Biochemist: A tryptophan at the very end of the target chain sits right in this binding site. The target is reverse rubrerythrin-2, and the design is a 63-residue minibinder.

Target: MKKLFKCSVCGYVFEGEAAPEKCPKCSVGAEKFEELSSEAAEKIYRSNRTNDIHMEIIALASKIVELSIEGIKDDLDPKCVAAFKQAKDEAWIIKQRSKTELAGHMNLGKW

Starting binder: GRPYVSRALKRMAQRTVQLSPEHREDLRELAELTAKHQPGVFDEFMLDGNLDFDAVVRFLRNA

A model of the two together, with the target as the first chain:
């Protein structure tokens, strides 16, 4: 059964069955590691699916932005270019919203 | 045992092979944000005061 341990000195987070003998970053001993509570660990693991969905949305929105930029450069006619400009702006907003949600999740221990 | 890294960040790193420069920039931003909330997780990948992003991507793919 895997657990999460945090170095009280440097903040390094280790996943395993027990704290490591030494912190991989700052070399302090296992006694400086604190096991995250079951509640804190569950928040992290419970958020995995939602965070995966945000990452997928970011990737898809970025592709829409790329295609929209290509369409604007192709410059077929003003109405078509306007449609690409709209797609670019809306996809950018979608991407930034998901990035903002992920940043908030990190601040709330859901990461 | 290993360093904890969010599943979402690992999955995004797996997609960088097919990513545009914009997707690489998104991954970089999220990796840096992760490092702020998990101090030290990527510090060993600092090079000349900058994050060695290629090393981070290799790490994330194997984590």
């Amino acid at each position: 059964m895997k657990k999460l341990f945090k170095c009280s000195v440097c903040g390094y987070v280790f996943e395993g069955e027990a704290a490591p003998e030494k912190c991989p970053k700052c070399s302090v001993g296992a006694e400086k590691f604190e096991e995250l509570s079951s509640e804190a660990a569950e928040k992290i693991y419970r958020s995995n699916r939602t965070n995966d969905i945000h990452m997928e949305i970011i990737a898809l929105a970025s592709k829409i932005v790329e295609l929209s930029i290509e369409g604007i450069k192709d410059d077929l006619d003003p109405k078509c270019v306007a449609a690409f400009k709209q797609a670019k702006d809306e996809a950018w907003i979608i991407k930034q919203r998901s990035k903002t949600e992920l940043a908030g999740h990190m601040n709330l221990g859901k990461w | 045992g290993r360093p904890y890294v969010s599943r979402a960040l690992k999955r995004m790193a797996q997609r960088t092979v097919q990513l545009s420069p914009e997707h690489r920039e998104d991954l970089r931003e999220l990796a840096e944000l992760t490092a702020k909330h998990q101090p030290g997780v990527f510090d060993e990948f600092m090079l000349d005061g900058n994050l060695d992003f290629d090393a981070v991507v290799r790490f994330l793919r194997n984590a």

Structural biologist: That is the target's Trp111, which meets the binder's opening loop and first two helices. Every structure and outcome here is computed rather than measured.

Biochemist: The first step is histidine 23 to tyrosine, in the binder's second helix, where the histidine rests against target Ala59. Would it hurt the binder's grip?

Structural biologist: No, it is predicted to improve it, and this becomes the running best. Tyr23 reaches target Ser62 as well as Ala59, and binder Pro39 picks up target Gly11. Tyrosine may simply fit this helix surface better than histidine.

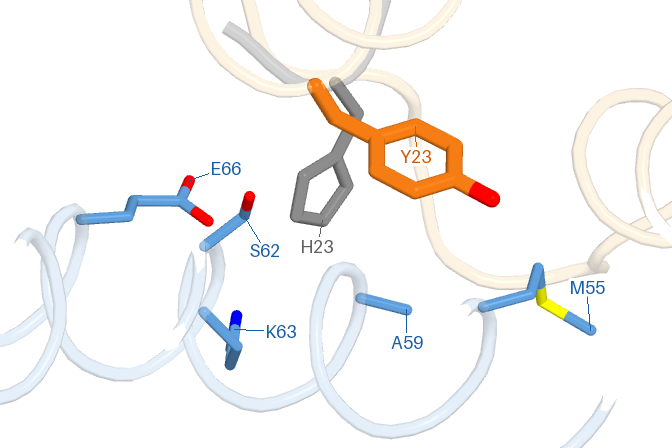
Histidine 23 to tyrosine, with the old side chain gray, the new one orange, and target residues including Ala59 and Ser62 blue. Dashes in these pictures mark polar contacts in a single prediction; the text goes by what most predictions agree on, which may be fewer bonds.

Biochemist: Pro3, in the binder's opening loop, lies against target Tyr12. Should I prioritize proline 3 to glutamate?

Structural biologist: No, predicted binding falls sharply. The variant has no reliable placement on the target, so contacts cannot explain it. Proline's rigidity may help shape this loop.

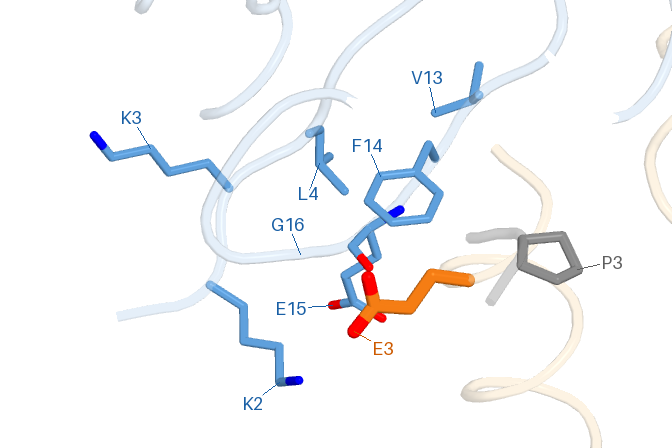
Proline 3 to glutamate, overlaid on the earlier pose, near target Lys2, Val13 and Glu15.

Biochemist: Describe the change in predicted affinity from valine 17 to proline with leucine 30 to isoleucine. Binder Val17, in the first helix, has no lasting target contact, while Leu30, in the second, touches target Leu102.

Structural biologist: Predicted affinity rises, and both mutations carry forward. Ile30 sits against target Met55 and Trp111. Binder Lys10 gains a salt bridge to target Glu15 and binder Glu22 a backbone hydrogen bond to target Glu66, while binder Arg15 leaves target Ala59. Isoleucine's branching may suit that hydrophobic patch, but either mutation could be responsible.

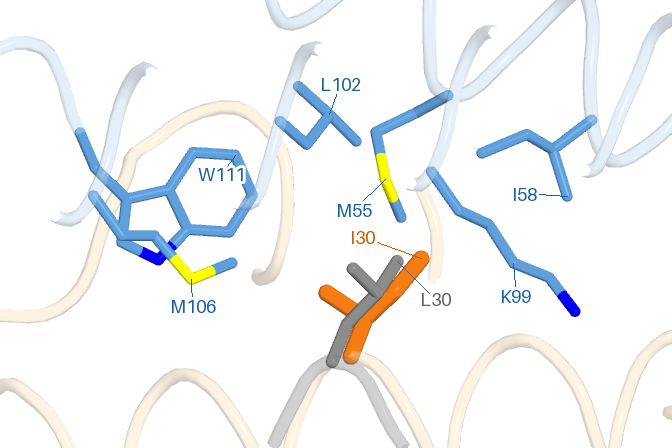
Leucine 30 to isoleucine, near target Met55, Leu102 and Trp111.

Biochemist: Hypothetically, would glutamine 18 to histidine make binding worse or better? This first-helix glutamine makes no consistent contact with the target.

Structural biologist: Neither, as predicted binding is about the same, and the running best keeps glutamine. Histidine also finds no steady partner, which probably explains the indifference.

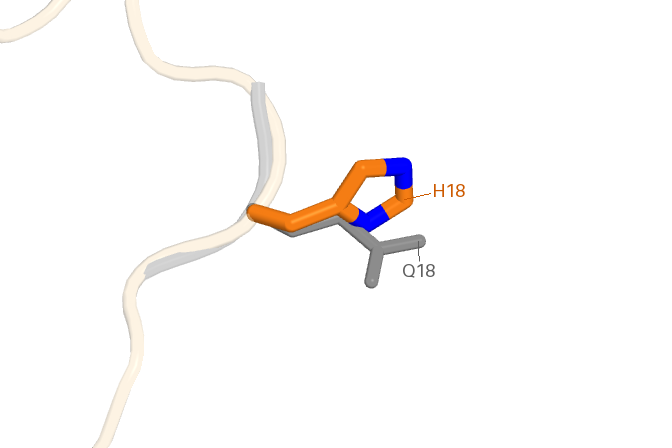
Glutamine 18 to histidine, with no target residue close enough to draw.

Biochemist: Binder Pro39, in a loop, nestles against target Cys10, Gly11 and Lys25. True or false: proline 39 to alanine would favor binding.

Structural biologist: False, it is expected to disfavor binding. Alanine retains only Gly11, and the salt bridges from binder Lys10 and Asp43 to target Glu15 and Lys25 disappear. The proline ring probably supplies both contact surface and loop stiffness.

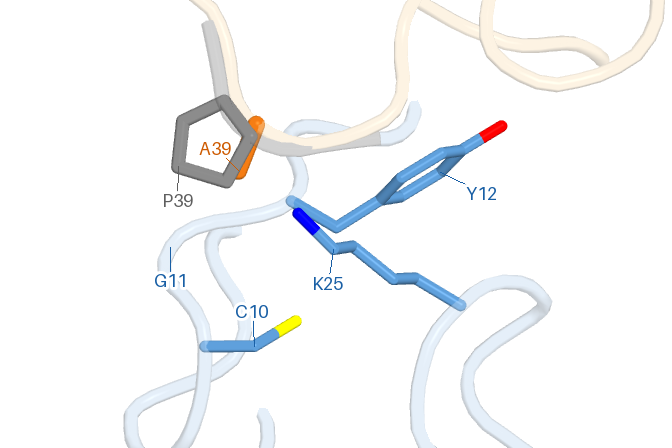
Proline 39 to alanine, near target Cys10, Gly11 and Lys25.

Biochemist: Rate glutamate 22 to aspartate with aspartate 43 to tyrosine: helps, hurts, or neutral? In the binder's second helix, Glu22 touches target Ser62, Val65 and Glu66 and pairs with Lys95. Its loop residue Asp43 pairs with target Lys25.

Structural biologist: Hurts badly in the prediction, leaving no trustworthy bound structure. Shortening one acid and removing the other could disrupt both lysine pairings, though their effects cannot be separated.

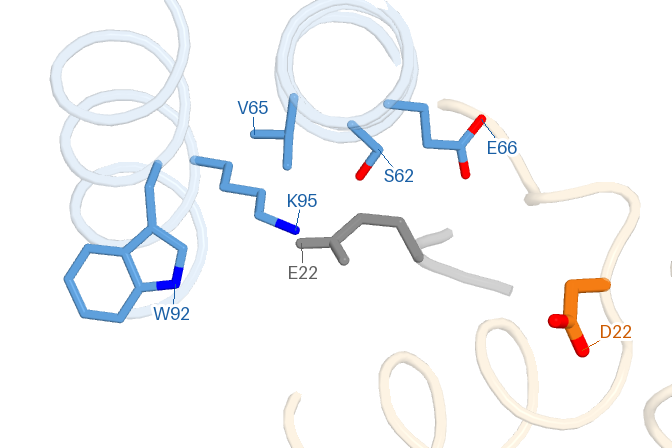
Glutamate 22 to aspartate, overlaid on the earlier pose, near target Glu66 and Lys95.

Biochemist: Tyr4, in the binder's opening loop, lies among target Leu4, Val13, Glu15, Ile44 and Trp111, hydrogen bonding to the backbones of Val13 and Trp111. Would tyrosine 4 to asparagine hurt the grip?

Structural biologist: Yes, modelled binding weakens greatly. Asparagine keeps Leu4 and Val13, including the backbone bond, but loses the rest. Binder Lys10 and Pro39 also let go of target Glu15 and Gly11. The aromatic ring seems to bridge the target's strands and its terminal tryptophan.

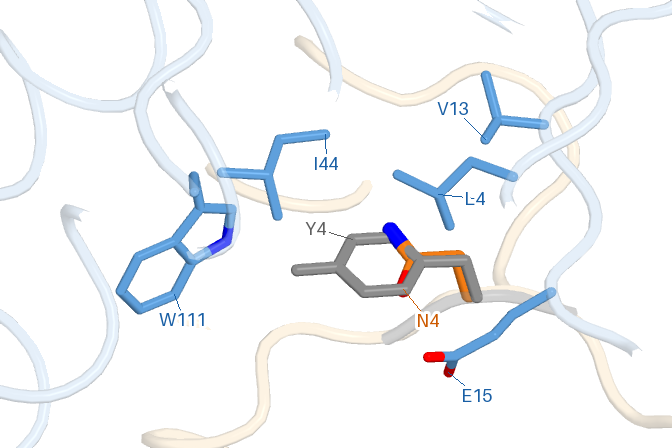
Tyrosine 4 to asparagine, near target Leu4, Val13, Ile44 and Trp111.

Biochemist: Should I prioritize arginine 7 to threonine? This first-helix arginine leans on target Asn48 and forms a salt bridge with Asp52.

Structural biologist: No, computed binding drops steeply. Threonine only grazes Asn48, and the Asp52 bridge goes, as does binder Lys10's bridge to target Glu15. Length and positive charge probably both matter.

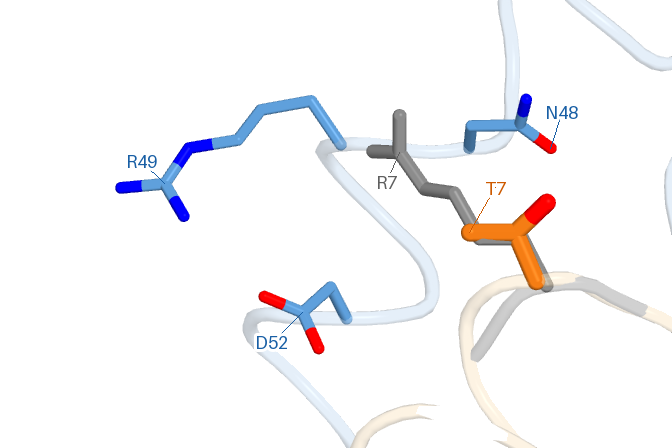
Arginine 7 to threonine, near target Asn48, Arg49 and Asp52.

Biochemist: Take that same arginine, with its Asn48 and Asp52 contacts, and binder Met12, which rests on target Met55 from the same helix. How does predicted affinity respond to arginine 7 to phenylalanine with methionine 12 to aspartate?

Structural biologist: It falls a long way, and no dependable complex emerges. Losing a salt bridge or putting a charge against Met55 could each be costly.

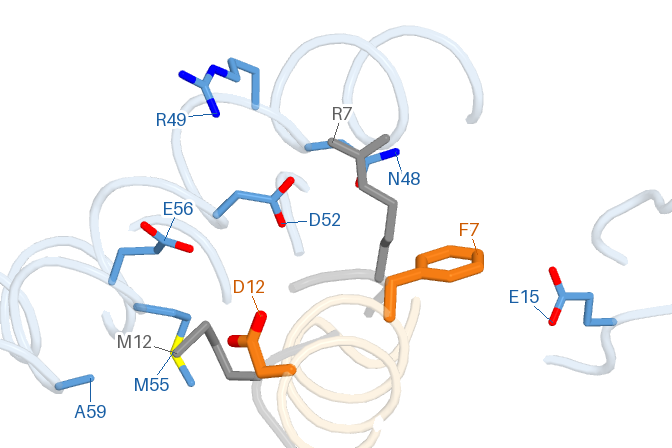
Arginine 7 to phenylalanine and methionine 12 to aspartate, overlaid on the earlier pose, near target Asp52 and Met55.

Biochemist: Binder Tyr23 now touches target Ile58, Ala59 and Ser62. Hypothetically, would tyrosine 23 to glutamine be worse or better?

Structural biologist: Better, by prediction, and it becomes the running best. Gln23 hydrogen bonds to the backbone of Ala59. Binder Lys10 loses target Glu15, and binder Glu22 loses target Val65 and its backbone bond to Glu66. A well-placed polar bond may be worth more here than ring packing.

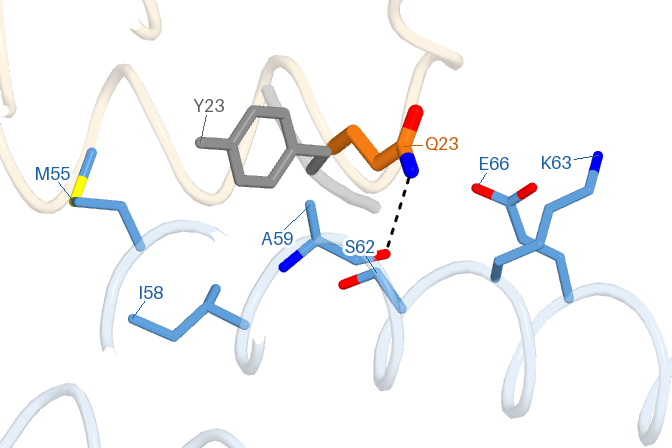
Tyrosine 23 to glutamine, near target Ile58, Ala59 and Ser62.

Biochemist: His37, in the binder's second helix, sits against target Met106 and Asn107. True or false: histidine 37 to glutamine would favor binding.

Structural biologist: False, predicted binding is far weaker. The binder's placement becomes uncertain, so it is only a guess that this spot prefers a flat ring to a flexible amide.

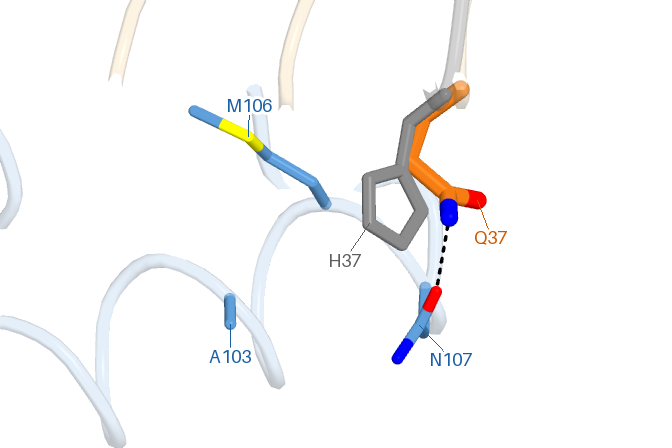
Histidine 37 to glutamine, near target Ala103, Met106 and Asn107.

Biochemist: Rate methionine 12 to valine, at the contact with target Met55: helps, hurts, or neutral?

Structural biologist: Hurts severely, as modelled. Valine still touches Met55, but binder Ala8 and Pro39 lose target Asp52 and Gly11. Meanwhile binder Asp26 gains packing with target Lys95, and binder His37 a hydrogen bond to target Asn107. These shifts hardly explain such a drop. Perhaps a short, beta-branched side chain suits this helical position poorly.

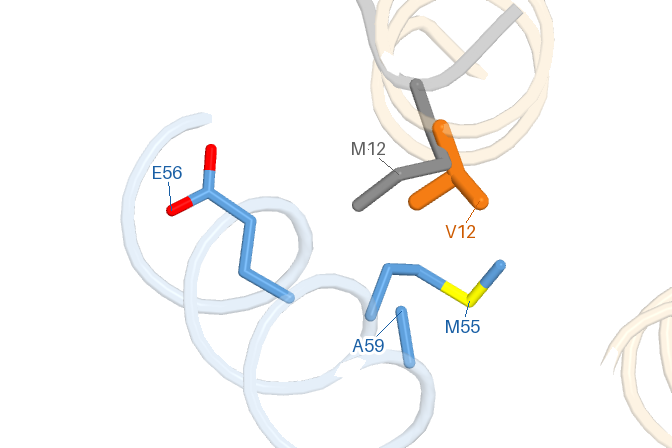
Methionine 12 to valine, near target Met55, Glu56 and Ala59.

Biochemist: Would alanine 8 to serine with threonine 34 to serine hurt the grip? The first-helix alanine tucks against target Asn51, Asp52 and Trp111, and the second-helix threonine hydrogen bonds to Trp111.

Structural biologist: Yes, binding is expected to weaken. Ser8 keeps Asn51 and Trp111 and hydrogen bonds to Asp52's side chain and backbone, while Ser34 both bonds to and touches Trp111. The contacts show no obvious fault in either mutation. Burying a new hydroxyl may cost more than its bonds repay.

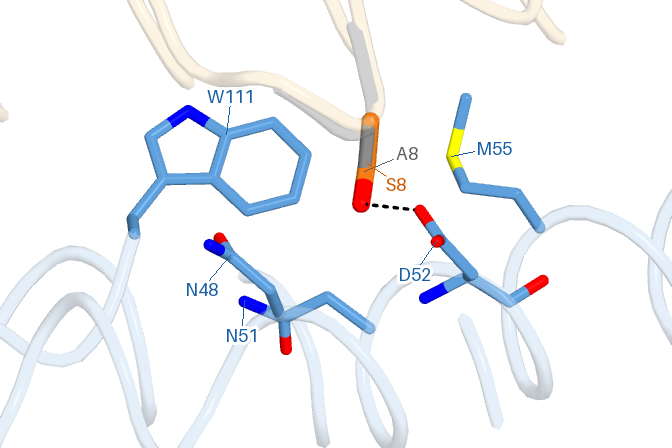
Alanine 8 to serine, near target Asn51, Asp52 and Trp111.

Biochemist: Should I prioritize glutamine 23 to alanine with histidine 37 to valine? The glutamine bonds to target Ala59's backbone, and the histidine meets target Met106 and Asn107.

Structural biologist: No, predicted binding falls heavily. Ala23 merely brushes target Ser62, and Val37 touches Met106 and Trp111 but not Asn107. Binder Ala8 slips off target Asp52 and binder Glu22 off target Ser62 and Glu66, though binder Asp26 gains packing with target Lys95. The missing hydrogen bond, the missing ring or both may be responsible.

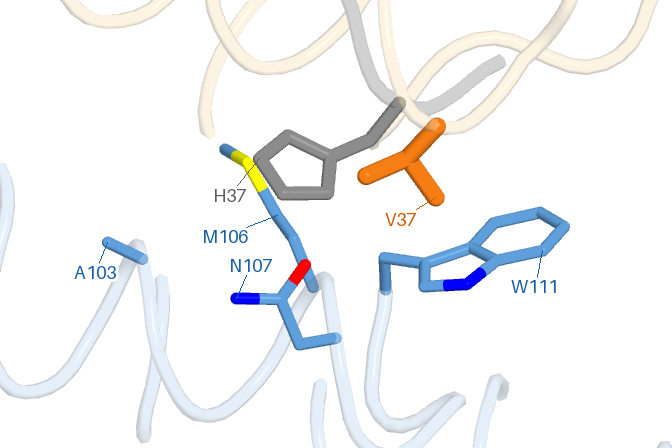
Histidine 37 to valine, near target Met106, Asn107 and Trp111.

Biochemist: Describe the effect of leucine 27 to valine with glycine 40 to glutamate. The second-helix leucine just skims target Met55, and the loop glycine lightly touches target Tyr12 and Lys25.

Structural biologist: Predicted affinity plunges, with no convincing docked arrangement. Such faint contacts don't explain that. The leucine might support the binder's fold, or the loop might need glycine's flexibility.

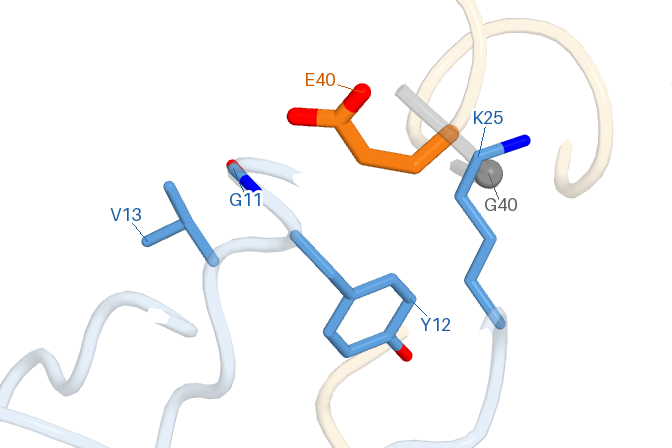
Glycine 40 to glutamate, overlaid on the earlier pose, near target Tyr12 and Lys25.

Biochemist: Hypothetically, would arginine 2 to asparagine with methionine 12 to isoleucine be worse or better? The opening-loop arginine pairs backbone to backbone with target Glu15, and the methionine lies on target Met55.

Structural biologist: Much worse in the prediction, and the bound position is unresolved. Isoleucine is beta-branched like valine, which casts suspicion on position 12, but the asparagine could contribute too.

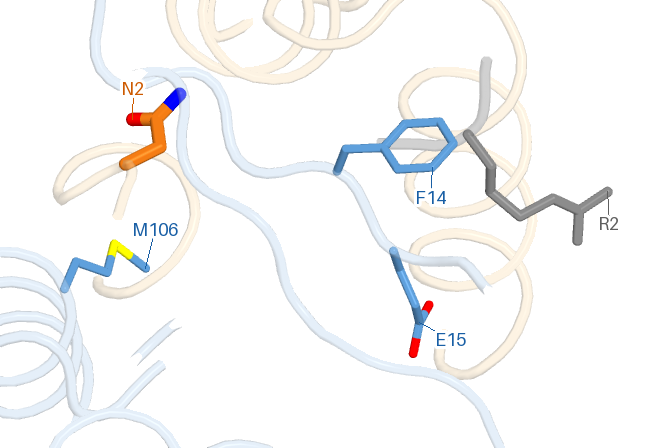
Arginine 2 to asparagine, overlaid on the earlier pose, near target Phe14 and Glu15.

Biochemist: Which design comes out best overall?

Structural biologist: The one carrying valine 17 to proline, leucine 30 to isoleucine and, by way of tyrosine, histidine 23 to glutamine. Its predicted binding is far better than the starting design's, and its interface is modelled with confidence.

Final binder: GRPYVSRALKRMAQRTPQLSPEQREDLREIAELTAKHQPGVFDEFMLDGNLDFDAVVRFLRNA

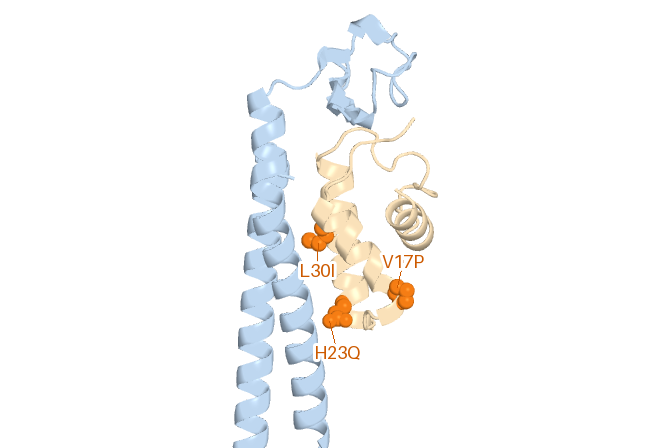
The whole final complex, with the target pale blue, the binder pale orange, and side chains that differ from the start as orange spheres.

Biochemist: So what does this target want from a binder?

Structural biologist: The predictions favor close packing around target Trp111 and Met55, supplied by the binder's aromatic Tyr4, small Ala8, long, unbranched Met12, and hydrophobic Leu9 and Ile30, with a hydrogen bond from Thr34. Further out, they favor binder prolines at 3 and 39, histidine at 37, and a glutamine at 23 that reaches the target's backbone.

The modelled charges are complementary. Binder Arg7, Arg11 and Arg15 face target Asp52 and Glu56, while binder Glu22, Asp26, Glu29 and Asp43 face target Lys95, Lys99 and Lys25. Among these, only Arg7 is probed by a mutation on its own.

The predictions argue against shrinking binder Tyr4 or Arg7, replacing His37 or the interface prolines, and putting a beta-branched residue at 12. Nor do they reward every added hydrogen bond, so each should be weighed against the packing it replaces.